User: Which surface of the target does this minibinder cover? The target is a YCII-related domain-containing protein from Gammaproteobacteria, and the binder is 78 residues long. Here are the two sequences.
Target: MPQYLITIFRSQGFDPARSVDAAMSQAIDVLNQEMIDAGIRIYVGGLMPPATARSIRCGDDGTITPATGTYLATNEYIDGLWVIEAADADVAEAWGRKAALACRASVEVRPFYI
Starting binder: PREGFSPETVEAYEREKRELYLEAMDDALELMDKADALGEEGADPELVAELKKGALQAYIERLKEIDEELEEKYFGRN

Structure prediction before any mutation:
């Protein structure tokens, strides 16, 4: 069955202690259990804050340079992910819509190579 | 943990909460789909955005209602 990456995004300044209430945490738990019951959840993981990221940049000359923080310096960063099985992109998108609602966050749904 | 309550009572609470949360999610997404359908029929994009915002607000409020109702039903909290 095809596999899809579902990533959730947060904006800079997102603070879990202020922004994640009990209902949100429970909605995420409910969605996770529904994915398990459907037999389609391969992996789920929340990520530590973006300041804990380490980036390794490869320059045009092939030199390697380390940096602290996320690779892309944008307003949004990846906060967590699922890997799921779905018959097609429409099914995967339906899961992604539930993930976006439960997490109250923007979501990207992208297929793995077959 | 729910001190003073049987595992059976806690399990029933968790099962009903899961069912009601899933229903709330489905209802919110259905309202958002209806709003998008109105946009495809020519409704003002600002109206569509407001309908979707209302659906999200109703979803959040519904989850709080579910939490309160089930806490009272299973554990007697006011």
């Amino acid at each position: 069955m095809p596999q899809y990456l579902i990533t959730i995004f947060r904006s800079q300044g997102f603070d879990p202690a202020r922004s994640v209430d009990a209902a949100m945490s429970q909605a995420i738990d409910v969605l996770n259990q529904e994915m398990i019951d459907a037999g389609i959840r391969i992996y789920v993981g929340g990520l530590m804050p973006p300041a804990t990221a380490r980036s390794i940049r490869c320059g045009d000359d092939g030199t390697i340079t380390p940096a602290t923080g996320t690779y892309l310096a944008t307003n949004e960063y990846i906060d967590g992910l699922w890997v799921i099985e779905a018959a097609d992109a429409d099914v995967a998108e339906a899961w992604g819509r539930k993930a976006a609602l439960a997490c109250r966050a923007s979501v990207e749904v992208r297929p793995f190579y077959i | 943990p729910r001190e003073g309550f049987s595992p059976e009572t806690v399990e029933a609470y968790e099962r009903e909460k899961r069912e009601l949360y899933l229903e709330a999610m489905d209802d919110a997404l259905e309202l958002m789909d209806k709003a998008d359908a109105l946009g495809e029929e020519g409704a003002d994009p600002e109206l569509v955005a407001e309908l979707k915002k209302g659906a999200l607000q109703a979803y959040i409020e519904r989850l709080k209602e579910i939490d309160e109702e089930l806490e009272e039903k299973y554990f007697g909290r006011n």

Model: It covers a patch built mainly from two target helices. One runs from Ala22 to Asp37 and offers small, greasy residues (Ala22, Ala23, Ala27, Val30) beside polar and acidic ones (Gln26, Gln33, Glu34, Asp37). The other brings Arg97, Lys98, Leu101 and Ala102, with Arg104 in a loop just beyond. The binder lays two helices of its own across this patch. On its first helix, Leu22, Met25 and Leu29 supply greasy contacts, Tyr21 lies over Gln26, Ala27 and Val30, and Asp26 and Asp33 pair with Lys98 and Arg97. Its second helix adds Tyr59 against Leu101, Ile60 against Arg104 and Leu63 against Ala23.

Everything said here about structure and binding comes from computational prediction, not from measurement. Each round changes the best design so far, which I'll call the baseline.

User: Start with Tyr21. What happens to binding if we go with Y21W?

Model: It gets weaker, by prediction, so the baseline keeps its tyrosine. This position is on the binder's first helix. Trp21 still covers the target's Gln26, Ala27 and Val30 and adds Ala23, but the binder's Leu63 loses its own contact with Ala23. The larger ring may simply be crowding a neighbor, gaining one contact at the cost of another.

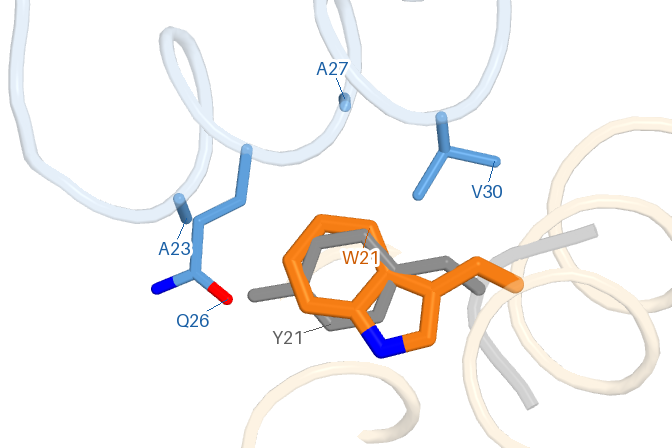
Close-up of Y21W, with the old side chain in gray, the new one in orange, and the target's Ala23, Gln26, Ala27 and Val30 in blue. Here and below, any dashes link polar atoms that lie close in one sampled model; the text follows the consensus of the predictions, so the two can differ.

User: L29I together with L63H: keep or toss, binding-wise?

Model: Toss; the pair is predicted to bind worse. Position 29 is on the first helix and 63 on the second. Ile29 touches the target's Arg97 and Leu101 just as Leu29 did, and His63 still reaches Ala23. The contact list therefore doesn't explain the drop. One possibility is that histidine, being more polar, is a poorer partner for an alanine, but the two substitutions were never separated.

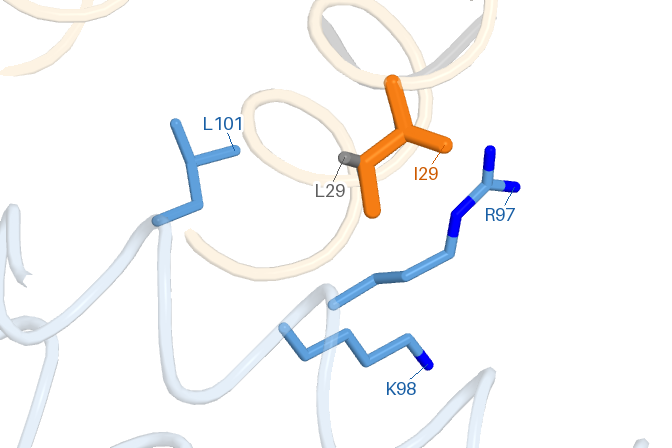
Close-up of L29I beside the target's Arg97, Lys98 and Leu101.

User: True or false: Y21G, A28W, M32Y and L56Y, made together, strengthen binding to the target.

Model: False; binding is predicted to be much weaker. The first three positions are on helix one, the last on helix two. In the baseline, Tyr21 covers Gln26, Ala27 and Val30, while Ala28, Met32 and Leu56 only graze the target's Leu101. With all four changed, the model no longer settles on a way of docking, so no new contacts can be read. Glycine has no side chain to replace the tyrosine's contacts, and three bulky rings arriving near one leucine may be too many, though the blame can't be divided.

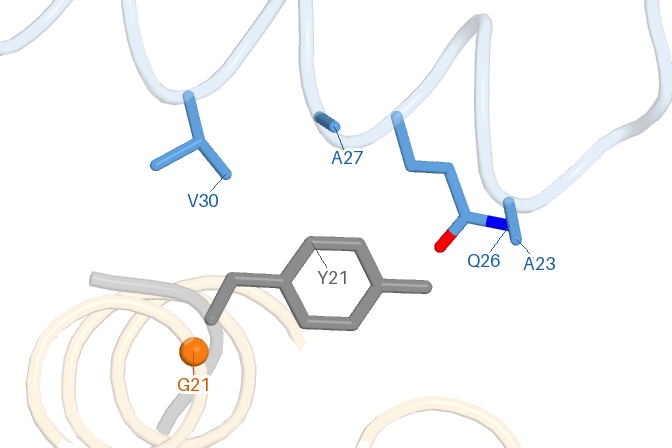
Close-up of Y21G, laid onto the earlier design's pose, near the target's Ala23, Gln26, Ala27 and Val30.

User: What happens to binding if we go with L22V and D33E?

Model: Nothing much; it's predicted to stay about the same, and the baseline stands. Both residues are on the first helix. Leu22 touches the target's Val30 and Glu34; the shorter Val22 keeps only Glu34, while the binder's Met25 picks up Val30. Glu33 holds the salt bridge to Arg97 that Asp33 made. That preserved charge pairing, plus Met25 filling in, plausibly accounts for the even result.

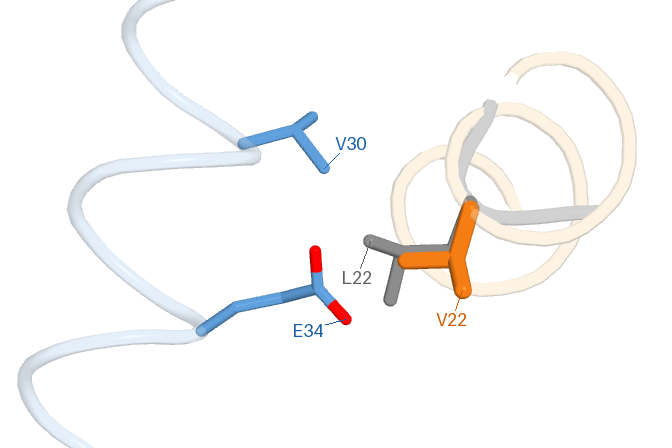
Close-up of L22V beside the target's Val30 and Glu34.

User: P1S with D67N: keep or toss?

Model: Keep; binding is predicted to improve, and both substitutions go into the baseline. Position 1, in the loop at the start of the chain, has no steady contact with the target before or after. Position 67, on the second helix, goes from an aspartate grazing Ala23 and Gln26 to an asparagine hydrogen-bonded to Gln26. Tyr21 gains a hydrogen bond to Gln26 too, while Lys17 loses its own. A neutral amide may suit the amide of Gln26 better than a charged acid does, but P1S came along, so D67N can't take sole credit.

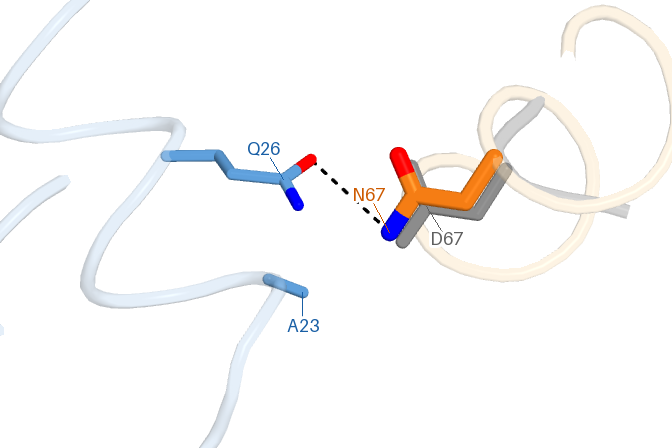
Close-up of D67N beside the target's Ala23 and Gln26.

User: True or false: N67M strengthens binding to the target.

Model: False; binding is predicted to be essentially unchanged, so Asn67 stays. Methionine gives up the hydrogen bond to Gln26 and instead rests against the target's Ala22 and Ala23. A greasy contact with two alanines seems to make up for the lost polar one. This spot on helix two can apparently be satisfied in more than one way.

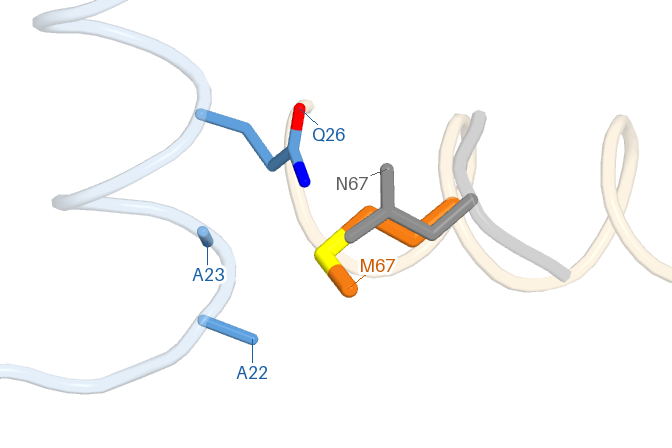
Close-up of N67M beside the target's Ala22, Ala23 and Gln26.

User: What happens to binding if we go with D26F?

Model: It gets much weaker, according to the prediction, and the baseline is kept. Asp26 is on the first helix, close to the target's Lys98, though in the current baseline it only brushes against it. With Phe26 the model loses a dependable docking arrangement altogether. Phenylalanine can't offer the negative charge that a lysine favors, which may be part of the reason.

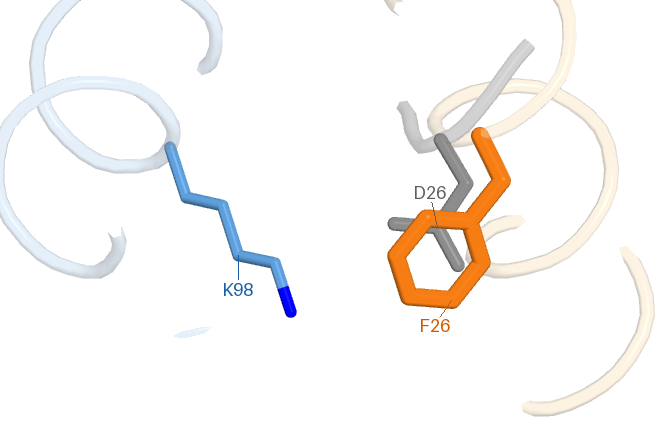
Close-up of D26F, laid onto the earlier design's pose, near the target's Lys98.

User: D26E, L29M, D33E and N67D in one go: keep or toss?

Model: Toss; the set is predicted to bind worse. Some contacts look healthy: Glu26 forms a salt bridge with Lys98, Glu33 keeps the one with Arg97, and Met29 touches Lys98 as well as Arg97 and Leu101. Lys17 regains a hydrogen bond to Gln26, and Ala28 now rests on Leu101. Against that, Asp67 loses the hydrogen bond to Gln26, as does Tyr21, and the binder's Arg18 loses its salt bridge to the target's Glu34 and its contact with Asp37. The lost polar links may outweigh the gains, but with four substitutions at once, none can be singled out.

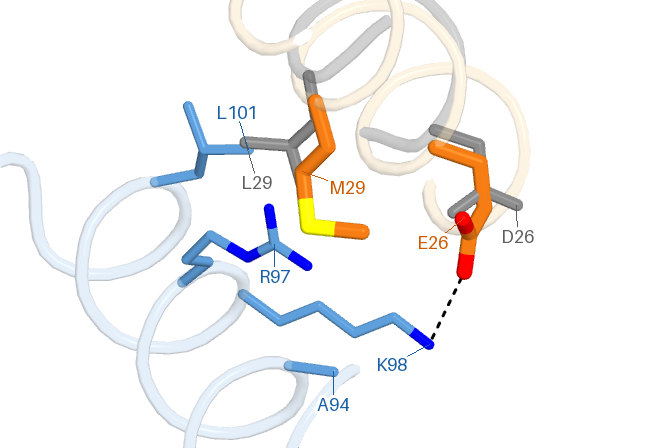
Close-up of L29M and D26E beside the target's Ala94, Arg97, Lys98 and Leu101.

User: True or false: D33M strengthens binding to the target.

Model: False; binding is predicted to be far weaker. Asp33, toward the end of the first helix, makes a salt bridge with the target's Arg97. Met33 has no steady contact with the target, and the binder docks differently. Methionine carries no charge to pair with the arginine. Since this substitution was made alone, the loss belongs to it, and it contrasts with D33E, which keeps the salt bridge.

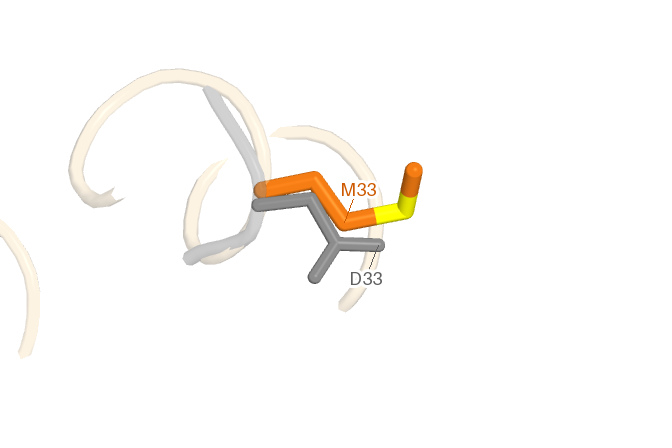
Close-up of D33M, with the old binder laid onto the new pose and no target residue near enough to be drawn.

User: What happens to binding if we go with L56V?

Model: Nothing really; the prediction is roughly unchanged, and Leu56 stays. This residue is on the second helix, at the margin of the interface, where it only skims the target's Leu101. The smaller valine loses even that. With so little contact to begin with, there was probably little to lose.

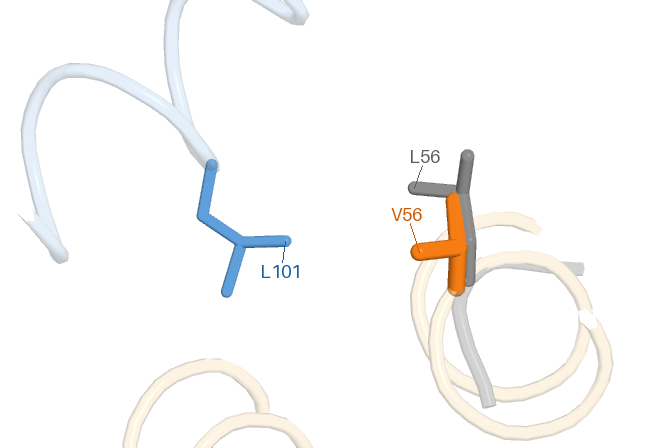
Close-up of L56V near the target's Leu101.

User: Y21E plus N67S: keep or toss?

Model: Toss; binding is predicted to be much worse. In the baseline, Tyr21 hydrogen-bonds to Gln26 and covers Gln26, Ala27 and Val30, while Asn67 also hydrogen-bonds to Gln26. With both changed, no reliable docked arrangement emerges. Glutamate would put a charge where an aromatic ring had rested on greasy Ala27 and Val30, a likely poor match, though the serine's share is unknown.

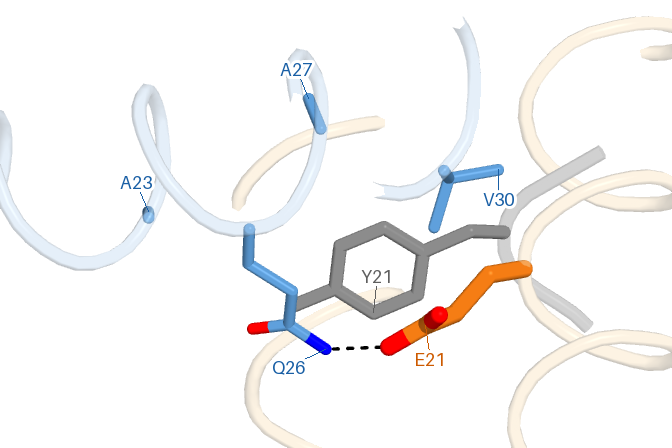
Close-up of Y21E near the target's Ala23, Gln26, Ala27 and Val30.

User: True or false: L29H, Y59F, L63V and N67A together strengthen binding to the target.

Model: False; binding is predicted to be far weaker. Every one of these is a contact residue: Leu29 on helix one touches Arg97 and Leu101, and on helix two Tyr59 touches Leu101, Leu63 touches Ala23 and Asn67 hydrogen-bonds to Gln26. After the change, the model can't place the binder with any certainty. A polar histidine beside Leu101 may hurt, but altering four contacts together hides which one matters most.

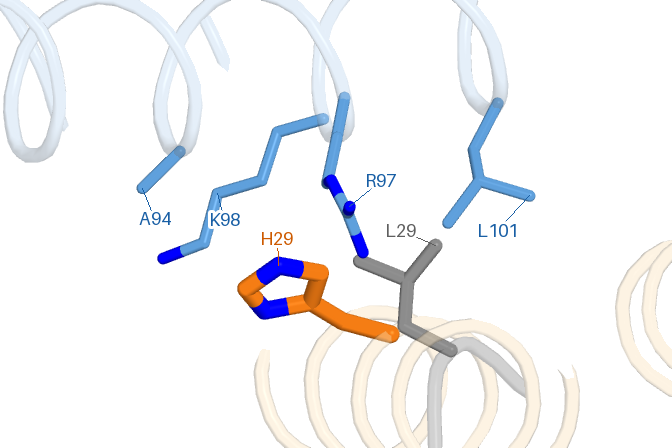
Close-up of L29H near the target's Ala94, Arg97, Lys98 and Leu101.

User: What happens to binding if we go with K17L?

Model: It improves, by prediction, and Leu17 joins the baseline. Position 17 is on the first helix, one turn before Tyr21. Lysine only skimmed the target's Gln26 there; leucine lies firmly against it. Arg18 loses its contact with Asp37 apart from their salt bridge, yet the balance is favorable. A greasy side chain probably gets more from this close contact than a charged one did, and since K17L was made alone, the gain is its own.

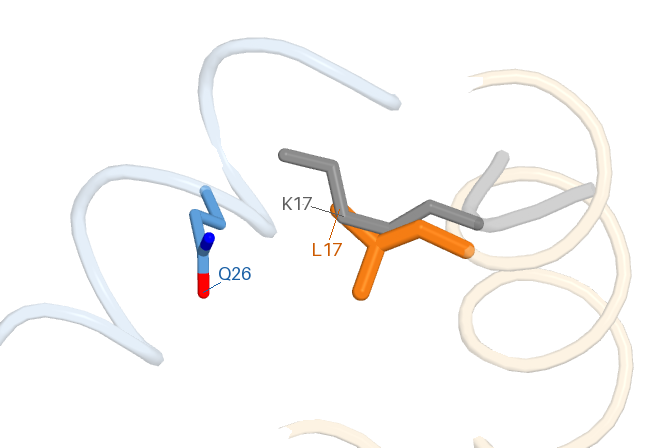
Close-up of K17L beside the target's Gln26.

User: M25R: keep or toss?

Model: Toss; on its own, it's predicted to bind much worse. Met25, mid-way along helix one, touches the target's Ala27 and Leu101. Arg25 trades those for a salt bridge with Glu34 and sits against Lys98, another positive charge. The binder shifts, and although Leu17 gains Ala22 and Ala23, Arg18 loses its salt bridges to Glu34 and Asp37 and its contact with Gln33. The new arginine may be competing with Arg18 for the same acidic partner.

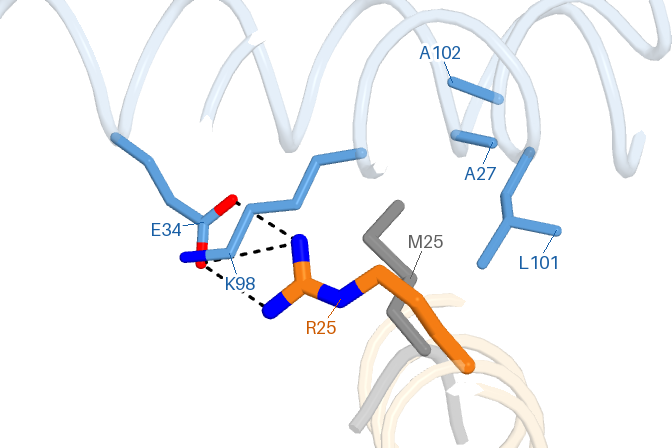
Close-up of M25R beside the target's Ala27, Glu34, Lys98, Leu101 and Ala102.

User: True or false: R2Y, E14K, M25R and L56R, made together, strengthen binding to the target.

Model: True; binding is predicted to improve, and all four enter the baseline. Arg25 makes the same contacts as it did alone: the salt bridge with Glu34 and the crowded spot by Lys98. Arg18 again gives up Glu34 and Gln33, but this time keeps its salt bridge to Asp37. Leu22 loses Glu34. Tyr2, in the leading loop, and Lys14, on helix one, have no steady contact with the target, and Arg56 only brushes Leu101 and Arg104. The contacts don't fully explain the reversal. M25R is evidently tolerated in this company, but which partner helps isn't known.

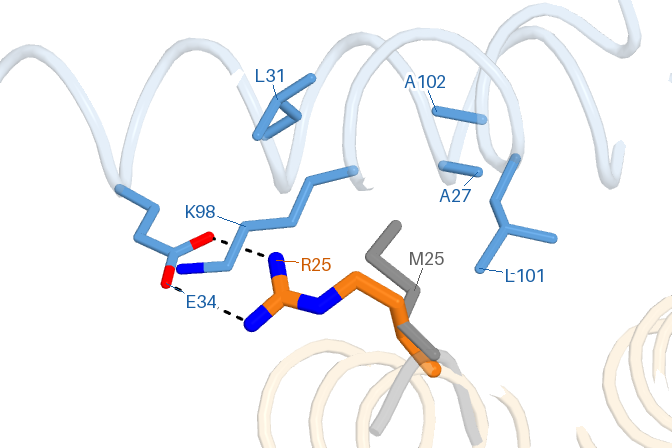
Close-up of M25R, made with three other substitutions, beside the target's Ala27, Leu31, Glu34, Lys98, Leu101 and Ala102.

User: What happens to binding if we go with L22I and A28L?

Model: Binding gets weaker, the prediction says, and the baseline stays put. Both positions are on the first helix. Ile22 keeps Val30 and touches Glu34 as well, and Leu28 now rests on Leu101, which Ala28 barely reached. But the binder's Tyr59 loses its hold on that same Leu101. The larger residue at 28 may be displacing the tyrosine, though L22I could also contribute.

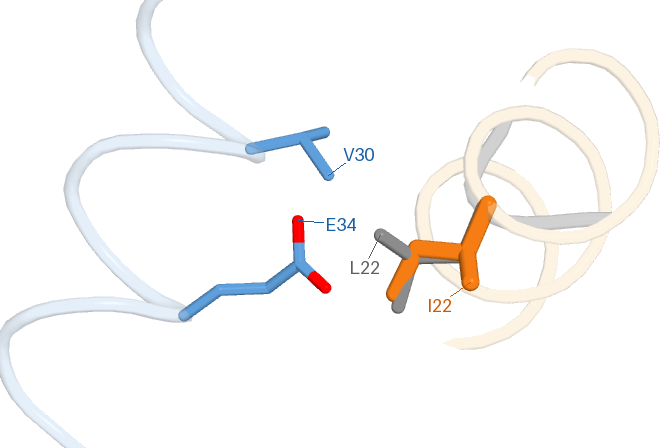
Close-up of L22I beside the target's Val30 and Glu34.

User: R25Y with L29Y: keep or toss?

Model: Toss; binding is predicted to be far worse. The baseline's Arg25 has its salt bridge with Glu34, and Leu29 touches Arg97 and Leu101. With two tyrosines, the docking can no longer be predicted with confidence. Tyr25 can't supply the positive charge that pairs with Glu34, which may matter, but the effect of L29Y isn't separable.

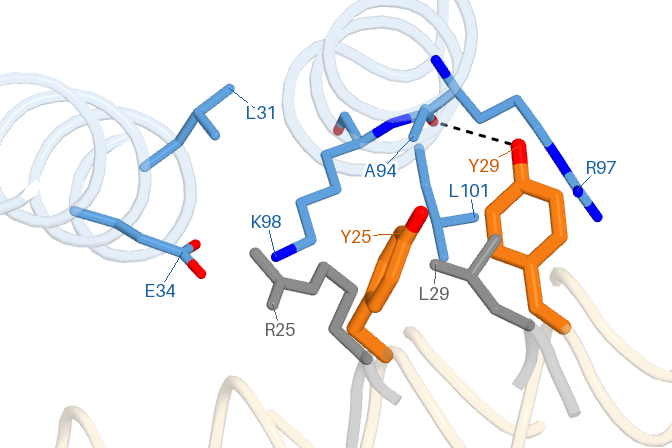
Close-up of R25Y and L29Y near the target's Leu31, Glu34, Ala94, Arg97, Lys98 and Leu101.

User: True or false: E68A strengthens binding to the target.

Model: False; binding is predicted to be essentially unchanged, and Glu68 stays. It is on the second helix, right after Asn67, but has no steady contact with the target, and neither does Ala68. A side chain that isn't touching the partner leaves little to gain or lose by trimming it.

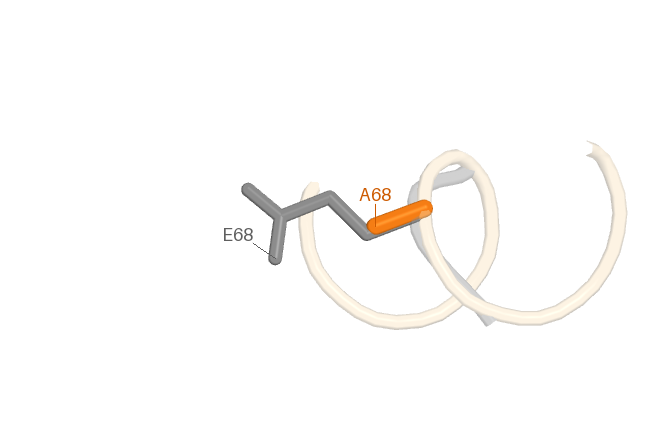
Close-up of E68A, with no target residue near enough to be drawn.

User: So which design comes out best?

Model: The one that brought in R2Y, E14K, M25R and L56R on top of P1S, D67N and K17L. It is predicted to bind far better than the starting design, and the model is confident of its interface.
Best design: SYEGFSPETVEAYKRELRELYLEARDDALELMDKADALGEEGADPELVAELKKGARQAYIERLKEINEELEEKYFGRN

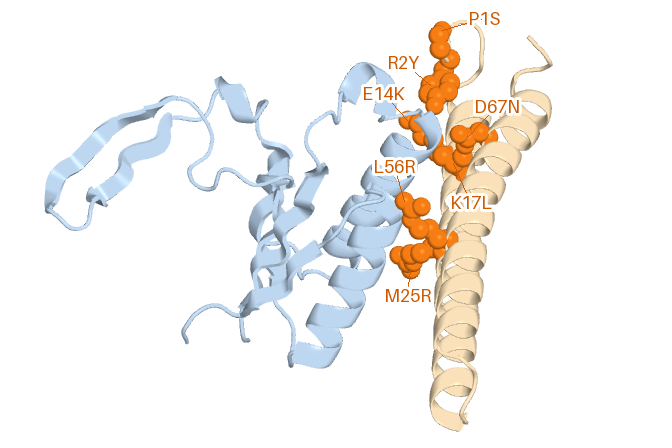
The whole complex, with the target in pale blue, the binder in pale orange, and the side chains that differ from the start shown as orange spheres.

User: What does this target want from a binder, then?

Model: The predictions favor a greasy first helix framed by well-placed charges. Over Gln26, Ala27 and Val30, they favor tyrosine at 21: tryptophan alone is worse, and the sets containing glycine or glutamate fail badly. Leucine at 17 is a clear gain against Gln26. Leucine also remains the choice at 22, where valine passed alongside D33E, and at 29, where every set with a replacement did worse, though none tested 29 alone.

Charge matters most clearly opposite Arg97. Keep an acid at 33; glutamate preserves the salt bridge, while methionine is very damaging. Near Lys98, avoid phenylalanine at 26. An arginine at 25 can pair with Glu34, but it is predicted to help only alongside other substitutions, so don't add it by itself. Arg18, paired with Asp37, was never varied, but looks worth keeping.

On the second helix, Tyr59 against Leu101, Ile60 against Arg104 and Leu63 against Ala23 carry the contact. Ile60 is untested, and the other two were changed only in sets that did worse. At 67, asparagine bonding to Gln26 or methionine resting on the alanines serves about equally well. Avoid adding bulk at 28, where both sets that tried it lost ground. Positions 56 and 68 tolerate trimming, so they are freer places to make changes for other reasons.